The target is small ribosomal subunit protein uS5 from Bacteria, a part of the machinery that makes proteins; the sequence shown may be only one domain of it.

Target sequence: MSAINPSELDLQEETVIKINRTAKVTSRGKRFRFSALVAIGDAKGHIGIGLGKSNEVISAIQKGKDIARRNIVKIPVINGTVPHKIIGKHGASRVIIKPASPGTGIIAGGGVRAVMEQVGIHNVLTKRYGSKNSSNMVFATLNGLLNLKDAVAIANKRGIRIGEVFS

The binder is a nanobody, a single antibody domain that reaches its target mainly through three loops, CDR1, CDR2 and CDR3.

Starting nanobody: QVQLQESGGGLVQAGGSLRLSCAASGTDIRILQMGWYRQAPGKEREFVAAINSGGGANYADSVKGRFTISRDNAKNTVYLQMNSLKPEDTAVYYCAVLVRNLKRNYMPVYWGQGTQVTVSS

Here is the predicted structure of the unmutated complex.
């Protein structure tokens, strides 16, 4: 259940990160199954990820889009970057996510880049470890982003002013 | 369940015009990106034109200014208006459903049957 209404957001065109097709042999002949991993966001701190499955590729994509829209979360993006270093994990995959100064760009490959672009992170350093499967990397990235603390929370924890969090 | 049915192909003299149609069923093109590709005998299928859900269009350099892609969401149909046709435009034309991949390039994910366009000199 999502607390965020996607209709109130100016969502970008989605990115289809990966489509998988598998053949399933049944008593009635060969059948295909499709999955589509979809990322959607507003480039203003909102991101949703969906993995849609169907017997038809277009339907798998549509289900992925619907799942992503229903599961949109807000990420504390600060000045086009993340407020602090975090490690996201999913399965055997880890993604290290570090803040970066303006002009650095997105130092990320594959699905990690797609997530950053959709959420509106323009400057970030990342490193992938473990299984580099696209789905695991995307969910590891999302899990990392979900654990980010905003600048107010970090300043309170450290007993410092908000401006000092980034210096 | 999803079907893309192209029509409007045929034989035309150089300098002539054709309008291709791609009628979709089993899906709603209103929220889809759609495109046209073509394949001449012995050649790879090549991009011709694409139209996004908001109506924005992109064209291959070889057809810019001559071809126009459009959509009629009420009829669930995509069109390709082809003007000033040249013998080099001779090909089977395919309608496709497109998505954006990781590099933000178009990726065809579903194809129609194709319709033959033959341009004679």
């Amino acid at each position: 259940m999502s607390a965020i209404n996607p209709s109130e957001l100016d969502l970008q065109e989605e990115t289809v990160i990966k489509i998988n097709r598998t053949a399933k042999v049944t008593s009635r002949g060969k059948r295909f199954r499709f999955s589509a991993l979809v990322a959607i966001g507003d480039a203003k701190g909102h991101i949703g990820i969906g993995l849609g499955k169907s017997n038809e590729v277009i339907s798998a994509i549509q289900k992925g889009k619907d799942i992503a829209r229903r599961n949109i979360v807000k990420i504390p993006v600060i000045n086009g970057t993340v407020p602090h270093k975090i490690i996201g994990k999913h399965g055997a995959s880890r993604v290290i996510i570090k803040p970066a100064s303006p002009g650095t760009g997105i130092i990320a490959g594959g699905g990690v880049r797609a997530v950053m672009e959709q959420v509106g992170i323009h400057n970030v350093l990342t490193k992938r470890y473990g299984s580099k499967n696209s789905s695991n990397m995307v969910f590891a990235t999302l899990n990392g982003l979900l654990n980010l603390k905003d600048a107010v929370a970090i300043a309170n924890k450290r007993g410092i002013r908000i401006g000092e969090v980034f210096s | 369940q999803v079907q893309l049915q192209e029509s409007g192909g045929g034989l035309v003299q150089a300098g002539g015009s054709l309008r291709l149609s791609c009628a979709a069923s089993g899906t709603d093109i209103r929220i889809l990106q759609m495109g046209w590709y073509r394949q001449a005998p012995g050649k790879e299928r090549e991009f011709v034109a694409a139209i996004n859900s908001g109506g924005g269009a992109n064209y291959a350099d070889s057809v810019k200014g001559r071809f126009t892609i459009s959509r009629d969401n009420a009829k669930n149909t995509v069109y390709l208006q082809m003007n000033s046709l040249k013998p080099e435009d001779t090909a089977v034309y395919y309608c496709a459903v497109l998505v954006r991949n990781l590099k933000r390039n178009y990726m065809p994910v579903y194809w129609g049957q194709g319709t033959q366009v033959t341009v004679s000199s």

Residues are numbered sequentially along each chain shown, not by an antibody scheme. Every structure and every outcome here is a model's computed opinion of the interface; nothing has been measured at the bench.

The site on the target combines three surfaces. One helix offers Val57, Ile58, Ile61, Gln62 and Lys65, largely greasy but polar towards one end. Strands supply Thr15, Val16, Ile17 and Ile19, and a second helix adds Gly110, Ala114 and Glu117. Acidic Glu13 and Glu14 sit in a loop nearby.

In the starting model, the binder's Leu32 (CDR1) and Val97 and Tyr110 (CDR3) rest against target Ile58, while Val99 touches Val16 and Ile61. Leu102 covers Ile17 and Gly110. Arg100 forms a salt bridge with Glu13, and its backbone hydrogen-bonds to the backbone of Val16. The backbone of Ile31 hydrogen-bonds to Lys65.

Each candidate below mutates the parent, meaning the best design so far. At first, that is the starting nanobody.

Candidate 1 carries Asp28Pro and Leu32Arg in CDR1 and Leu102Ile in CDR3. Does this trio improve on the parent?

Result: It comes out behind in the prediction, and the parent stays. Before the change, Leu32 lies on target Ile58, Leu102 covers Ile17 and Gly110, and Asp28 only grazes Gln62. The model finds no reliable placement for the mutant, so its new contacts cannot be read. One plausible factor is Arg32, which sets a charge against greasy Ile58, but the three mutations are not separated.

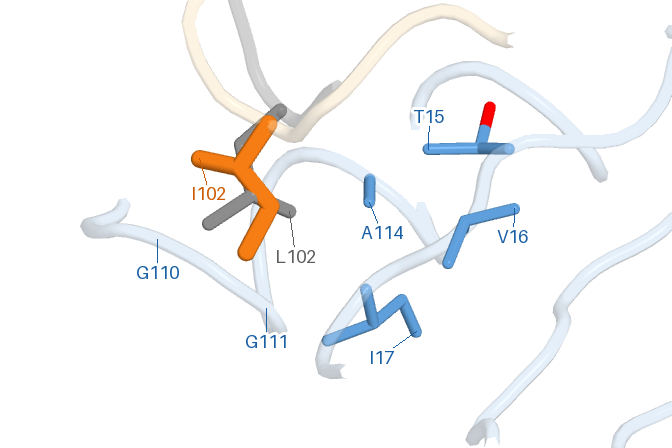
Close-up of Leu102Ile, with the old side chain in gray, the new one in orange and target residues including Ile17 and Gly110 in blue. Dashes in these pictures mark polar contacts in a single prediction; the text goes by what most predictions agree on, which may be fewer bonds.

Candidate 2 makes one mutation, Asn52Arg in CDR2. What does a long, positive side chain do here?

Result: This candidate falls behind in the prediction and is not carried forward. The parent's Asn52 sits at the very edge of contact with target Glu13. Arg52 has the opposite charge to Glu13, so attraction might be expected, yet the model cannot place the mutant with confidence. The contacts do not explain why.

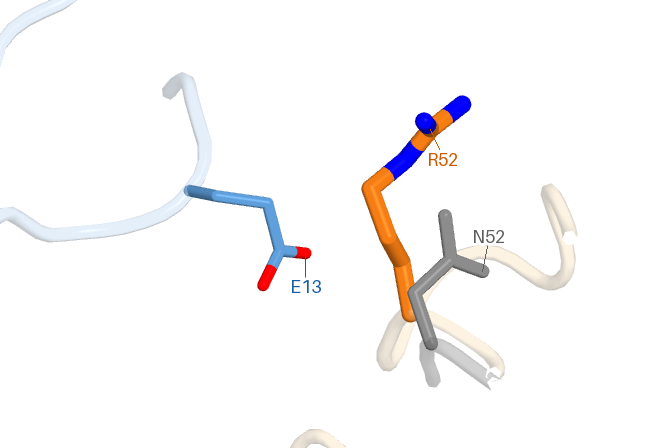
Close-up of Asn52Arg near target Glu13.

Candidate 3 combines Leu32Tyr in CDR1 with Val99Leu and Arg104Lys in CDR3. All three are fairly conservative. Are they tolerated?

Result: Not in the prediction, where the candidate comes out behind; the parent remains. Leu32 had been resting on target Ile58 and Val99 on Val16 and Ile61, with Arg104 just brushing Glu117. No dependable pose emerges for the mutant, and this candidate alone cannot say which mutation matters.

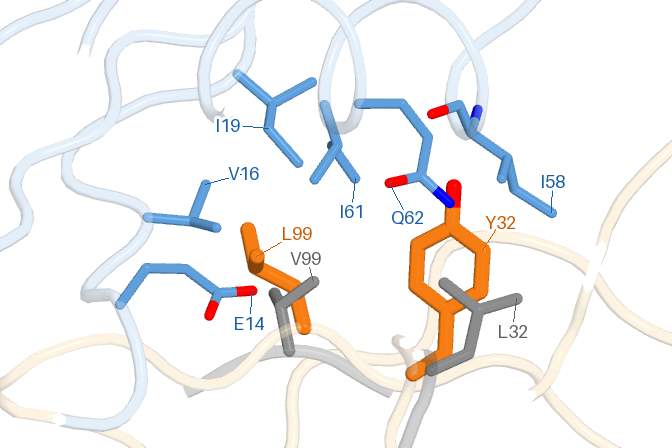
Close-up of Val99Leu and Leu32Tyr, laid onto the earlier design's pose, with target residues including Val16, Ile58 and Ile61.

Candidate 4 changes only Leu32, to Phe. Can an aromatic ring replace the branched chain?

Result: It draws level with the parent in the prediction, so the parent is kept. Phe32 rests on target Ile58 just as Leu32 did, and the binder's Arg100 now also lies against Glu13. The likely reason for the tie is that both side chains are hydrophobic and suit a greasy partner.

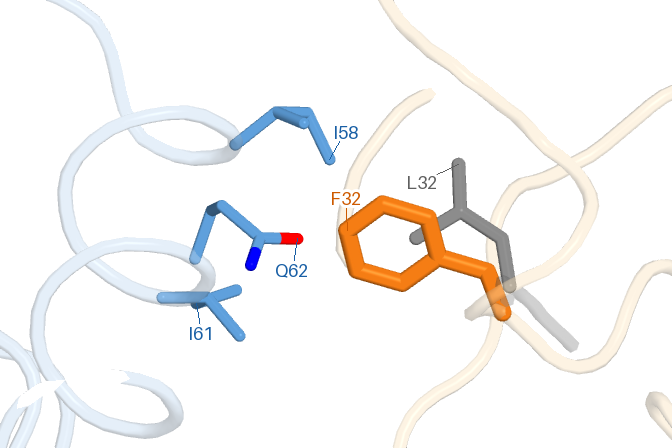
Close-up of Leu32Phe with target Ile58, Ile61 and Gln62.

Candidate 5 tests Val99Leu by itself. Does one extra carbon in CDR3 matter?

Result: Yes, it seems to: the candidate comes out behind in the prediction and is dropped. Val99 touches target Val16 and Ile61, and with Leu99 the model loses its confident placement. Leu is just as greasy as Val, so the likelier problem is its larger size. Candidate 3 carried this same mutation, which may have contributed there too.

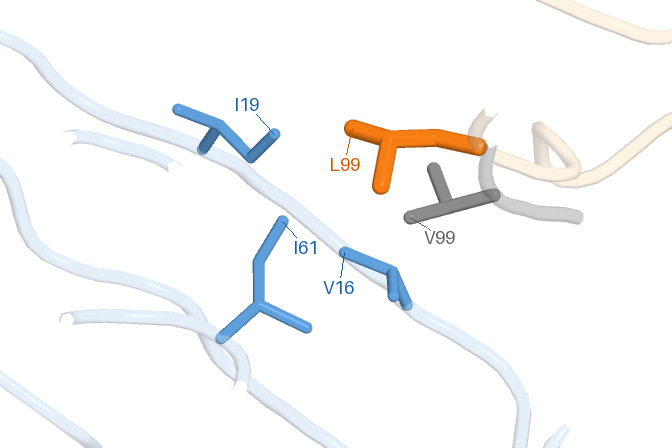
Close-up of Val99Leu with target Val16, Ile19 and Ile61.

Candidate 6 joins Asn52Ser in CDR2 to Val97Ala and Leu102Ile in CDR3. What happens when these side chains are trimmed or reshaped?

Result: The prediction puts it behind, leaving the parent in place. Val97 had been set against target Ile58 and Leu102 against Ile17 and Gly110, while Asn52 was barely in reach of Glu13. The mutant has no trustworthy pose. Ala97 may simply offer Ile58 too little hydrophobic surface, though its share of the blame is not isolated.

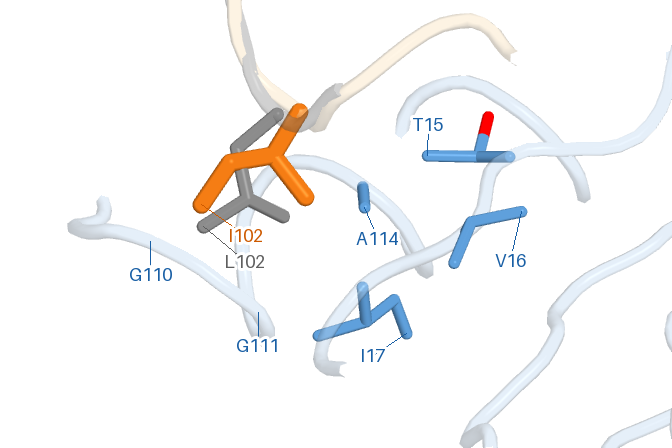
Close-up of Leu102Ile with target residues including Ile17 and Gly110.

Candidate 7 carries Gln33Lys in CDR1 plus Arg100Ala and Tyr110Pro in CDR3. How does it compare?

Result: It lands behind the parent in the prediction and goes no further. In the parent, Arg100 holds its salt bridge to target Glu13 and Tyr110 lies on Ile58, with Gln33 just skimming Glu13. None of the replacements can be placed reliably. Losing the broad aromatic ring at 110 may hurt, but the mutations came together.

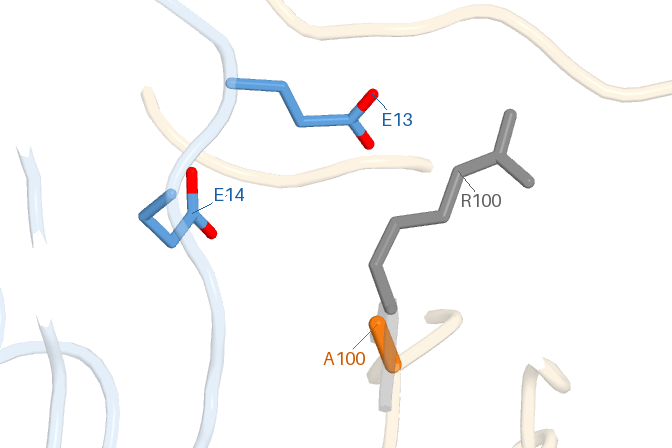
Close-up of Arg100Ala with target Glu13 and Glu14.

Candidate 8 has Leu32Glu in CDR1, Asn52Tyr in CDR2 and Tyr110Ile in CDR3. Is this mix an improvement?

Result: No; it is behind in the prediction, and the parent stands. Both Leu32 and Tyr110 had been covering target Ile58, and Asn52 was marginal beside Glu13. The model gives no firm pose for the mutant. A negative Glu32 facing a greasy isoleucine is a probable handicap, though not a proven one in a set of three.

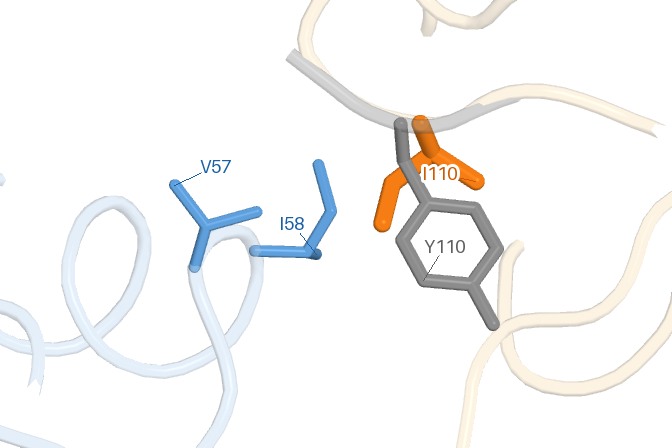
Close-up of Tyr110Ile with target Val57 and Ile58.

Candidate 9 brings together Leu32Phe (CDR1), Asn52Arg (CDR2) and Arg100Thr (CDR3). Two of these have already been seen alone. What do they do as a set?

Result: The set comes out ahead in the prediction and becomes the parent. Phe32 keeps target Ile58 and adds Gln62. Thr100 gives up the salt bridge to Glu13 but retains the backbone pairing with Val16. Arg52 still only skirts Glu13, while Gln33 now lies against that residue and Ser53 hydrogen-bonds to it. Perhaps removing Arg100 relieves crowding of positive charge near Arg52, but no single mutation can take the credit.

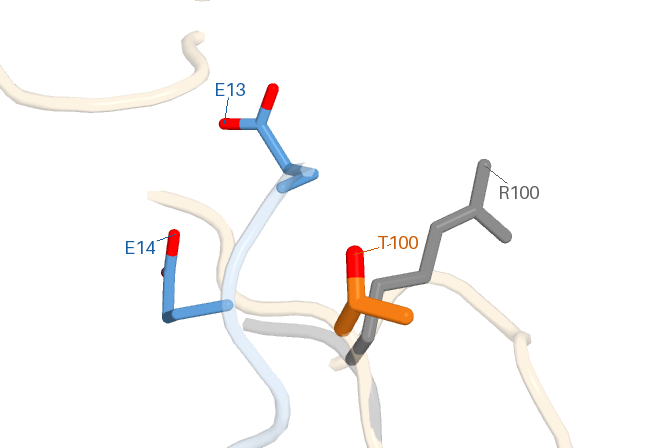
Close-up of Arg100Thr with target Glu13 and Glu14.

Candidate 10 makes the single mutation Leu102Pro in CDR3. Does proline fit where leucine sat?

Result: It comes out ahead in the prediction, and Pro102 is carried forward. Leu102 touched target Ile17 and Gly110; Pro102 keeps both and adds Thr15. A compact, rigid and still nonpolar side chain appears to suit this patch.

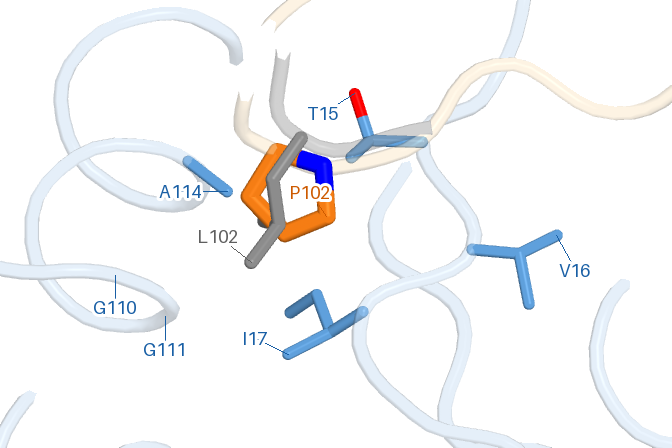
Close-up of Leu102Pro with target residues including Thr15, Ile17 and Gly110.

Candidate 11 introduces Gly54Arg in CDR2, with Thr100Ile and Pro102Arg in CDR3. Do two new arginines pay off?

Result: The candidate is on a par with the parent in the prediction, so the parent is retained. Arg54 gains a salt bridge to target Asp10, a side-chain hydrogen bond to the backbone of Leu11, and packing and a backbone hydrogen bond at Glu13. Ile100 preserves the backbone pairing with Val16. Arg102 loses Thr15 but hydrogen-bonds to Ser134, and Met107 now meets Ile19. The additional contacts bring no predicted gain, and they do not show why.

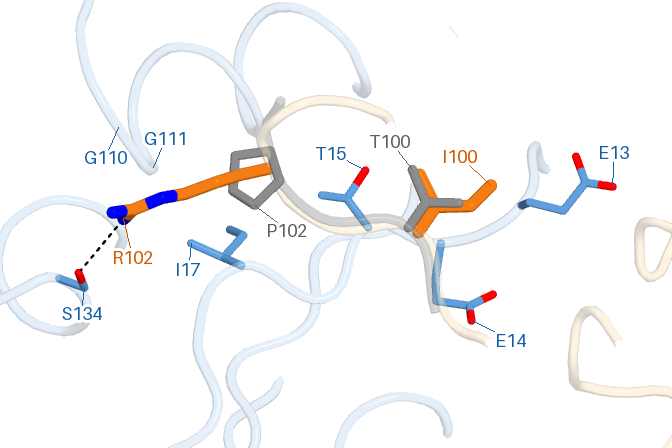
Close-up of Pro102Arg and Thr100Ile with target residues including Thr15, Ile17, Gly110 and Ser134.

Candidate 12 alters only Gln33 in CDR1, to Tyr. Is a larger aromatic side chain welcome?

Result: It comes out far behind in the prediction, and the parent is unchanged. Gln33 lies against target Glu13, and once Tyr33 replaces it the model has no confident arrangement. The bulk of the ring is a reasonable suspect.

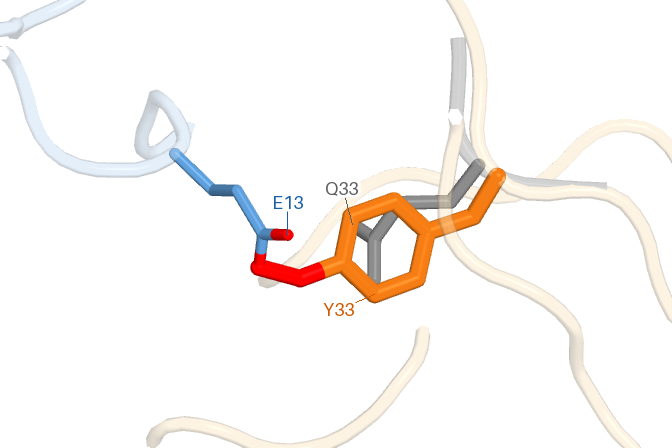
Close-up of Gln33Tyr near target Glu13.

Candidate 13 pairs Ile31Val in CDR1 with Gly54Tyr in CDR2 and Val99Leu in CDR3. How does the parent respond?

Result: Poorly: the candidate is far behind in the prediction and is set aside. Ile31 had touched target Gln62 and Lys65 and made a backbone hydrogen bond to Lys65; Val99 had touched Val16 and Ile61; Gly54 was only near Glu13. The mutant's pose is unreliable. Val99Leu was already unfavorable alone in the starting design, so it may contribute, but the size of the drop cannot be assigned.

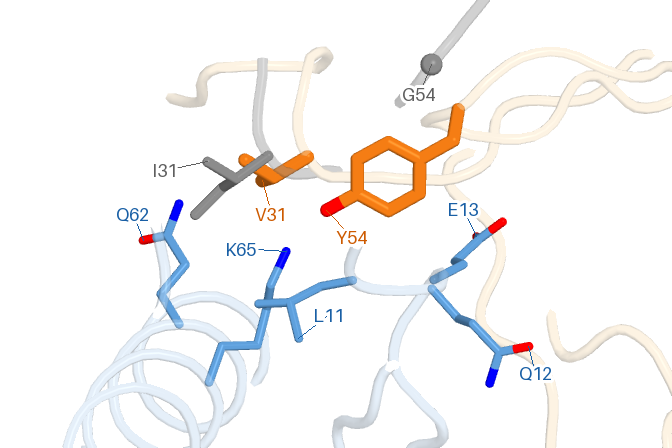
Close-up of Ile31Val and Gly54Tyr with target residues including Glu13, Gln62 and Lys65.

Candidate 14 places Val97Ile, Arg104Leu and Tyr110Glu in CDR3. What follows from changing three positions in one loop?

Result: It comes out far behind in the prediction, so the parent holds. Val97 and Tyr110 both cover target Ile58, and Arg104 now forms a salt bridge with Glu117. The mutant yields no settled pose. Glu110 would put a negative charge where an aromatic ring met a greasy residue, a likely but unisolated cause.

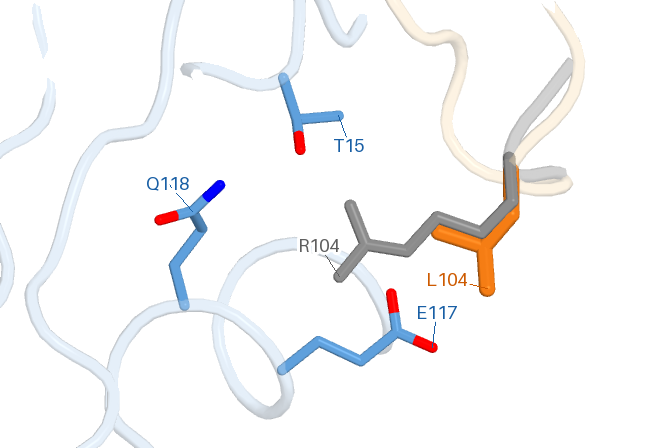
Close-up of Arg104Leu with target Thr15, Glu117 and Gln118.

Candidate 15 strips position 31 in CDR1 down to glycine: Ile31Gly, alone. Can the interface spare that side chain?

Result: It comes out far ahead in the prediction and becomes the parent. The packing of Ile31 on target Gln62 and Lys65 disappears, but the backbone hydrogen bond to Lys65 remains. The side chain therefore seems dispensable. The contacts do not explain why removing it helps so much.

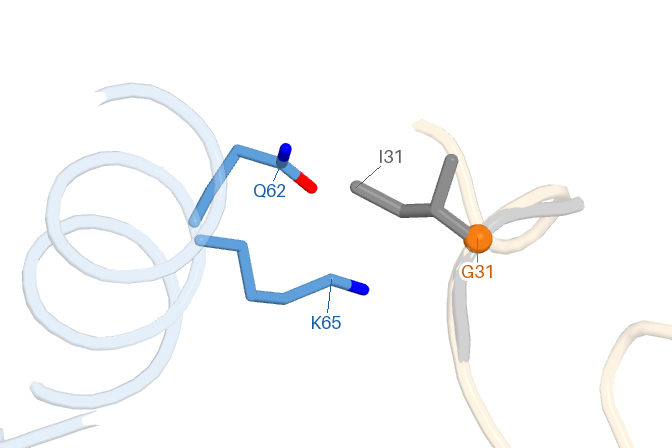
Close-up of Ile31Gly with target Gln62 and Lys65.

Candidate 16 carries Arg104Lys, Asn105Arg and Met107Val, all in CDR3. Does this reworked stretch help?

Result: It comes out ahead in the prediction, and all three mutations are kept. Lys104 is only marginally in touch with target Glu117, where Arg104 had a salt bridge. Position 105 has no steady contact before or after, and Val107 loses a faint touch on Ile19. Pro102 gains Ala114. That gain is small beside the lost salt bridge, so the contacts leave the improvement largely unexplained.

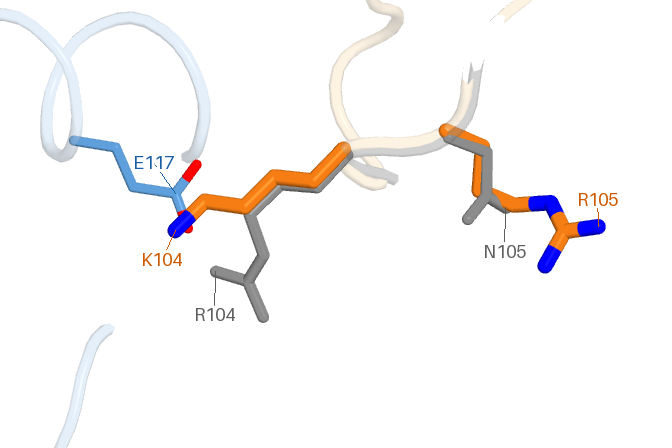
Close-up of Arg104Lys and Asn105Arg near target Glu117.

Candidate 17 changes Ser53Gln and Gly54Thr in CDR2 and Val99Thr in CDR3. Is there more to gain around Glu13?

Result: The candidate comes out behind in the prediction, and the parent is kept. Gln53 packs on target Glu13, bonds to it through its backbone, and adds a hydrogen bond to Glu14. Thr54 stays marginal, and Thr99 still touches Val16 and Ile61. Val109 gains Val57. Elsewhere, Phe32 loses Gln62 and Gln33 loses Glu13, which may offset the gains, though the three mutations are not separated.

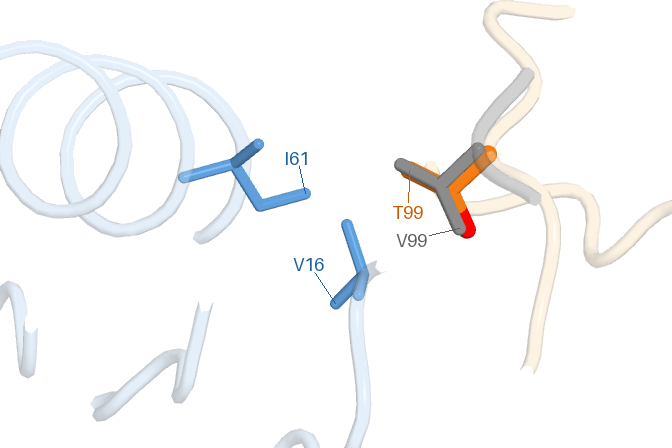
Close-up of Val99Thr with target Val16 and Ile61.

The best design overall is therefore the parent that candidate 16 produced, predicted to be far ahead of the starting nanobody.

Final nanobody: QVQLQESGGGLVQAGGSLRLSCAASGTDIRGFQMGWYRQAPGKEREFVAAIRSGGGANYADSVKGRFTISRDNAKNTVYLQMNSLKPEDTAVYYCAVLVTNPKKRYVPVYWGQGTQVTVSS

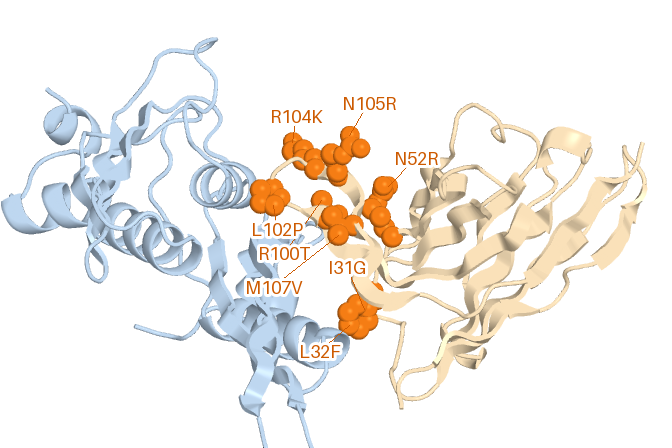
The whole final complex, with the target in pale blue, the binder in pale orange and the side chains that differ from the start as orange spheres.

What does this target want from a binder? The predictions favor a hydrophobic core around target Ile58 and Ile61. Phe32, Val97, Val99, Val109 and Tyr110 supply it in the final model, with Thr27 also touching Ile58. At 99, valine is preferred to leucine, which fails alone; threonine keeps the contacts but was tested only in a losing set. At 32, Leu and Phe are equivalent in the starting design, while charged replacements appear only in losing combinations. Every replacement of Tyr110 also sits in such a set, so keeping the ring is sensible rather than demonstrated.

Beside the strands, Pro102 is the favored nonpolar contact for Thr15, Ile17, Gly110 and Ala114. Position 100 pairs with Val16 through its backbone, and Thr serves well there. Position 31 also works through its backbone, to Lys65, and glycine is strongly favored over isoleucine.

Near Glu13, modest polar side chains do well: Gln33 packs and Ser53 hydrogen-bonds, whereas Tyr33 is clearly disfavored. Arg52 loses alone but belongs to a winning set, so its value depends on context. Lys104, Arg105 and Val107 are favored only as a group. Above all, the predictions advise against bulk at 33 and 99, and against counting contacts as proof of improvement: added charged contacts brought no gain, and the largest single advance came from removing a side chain.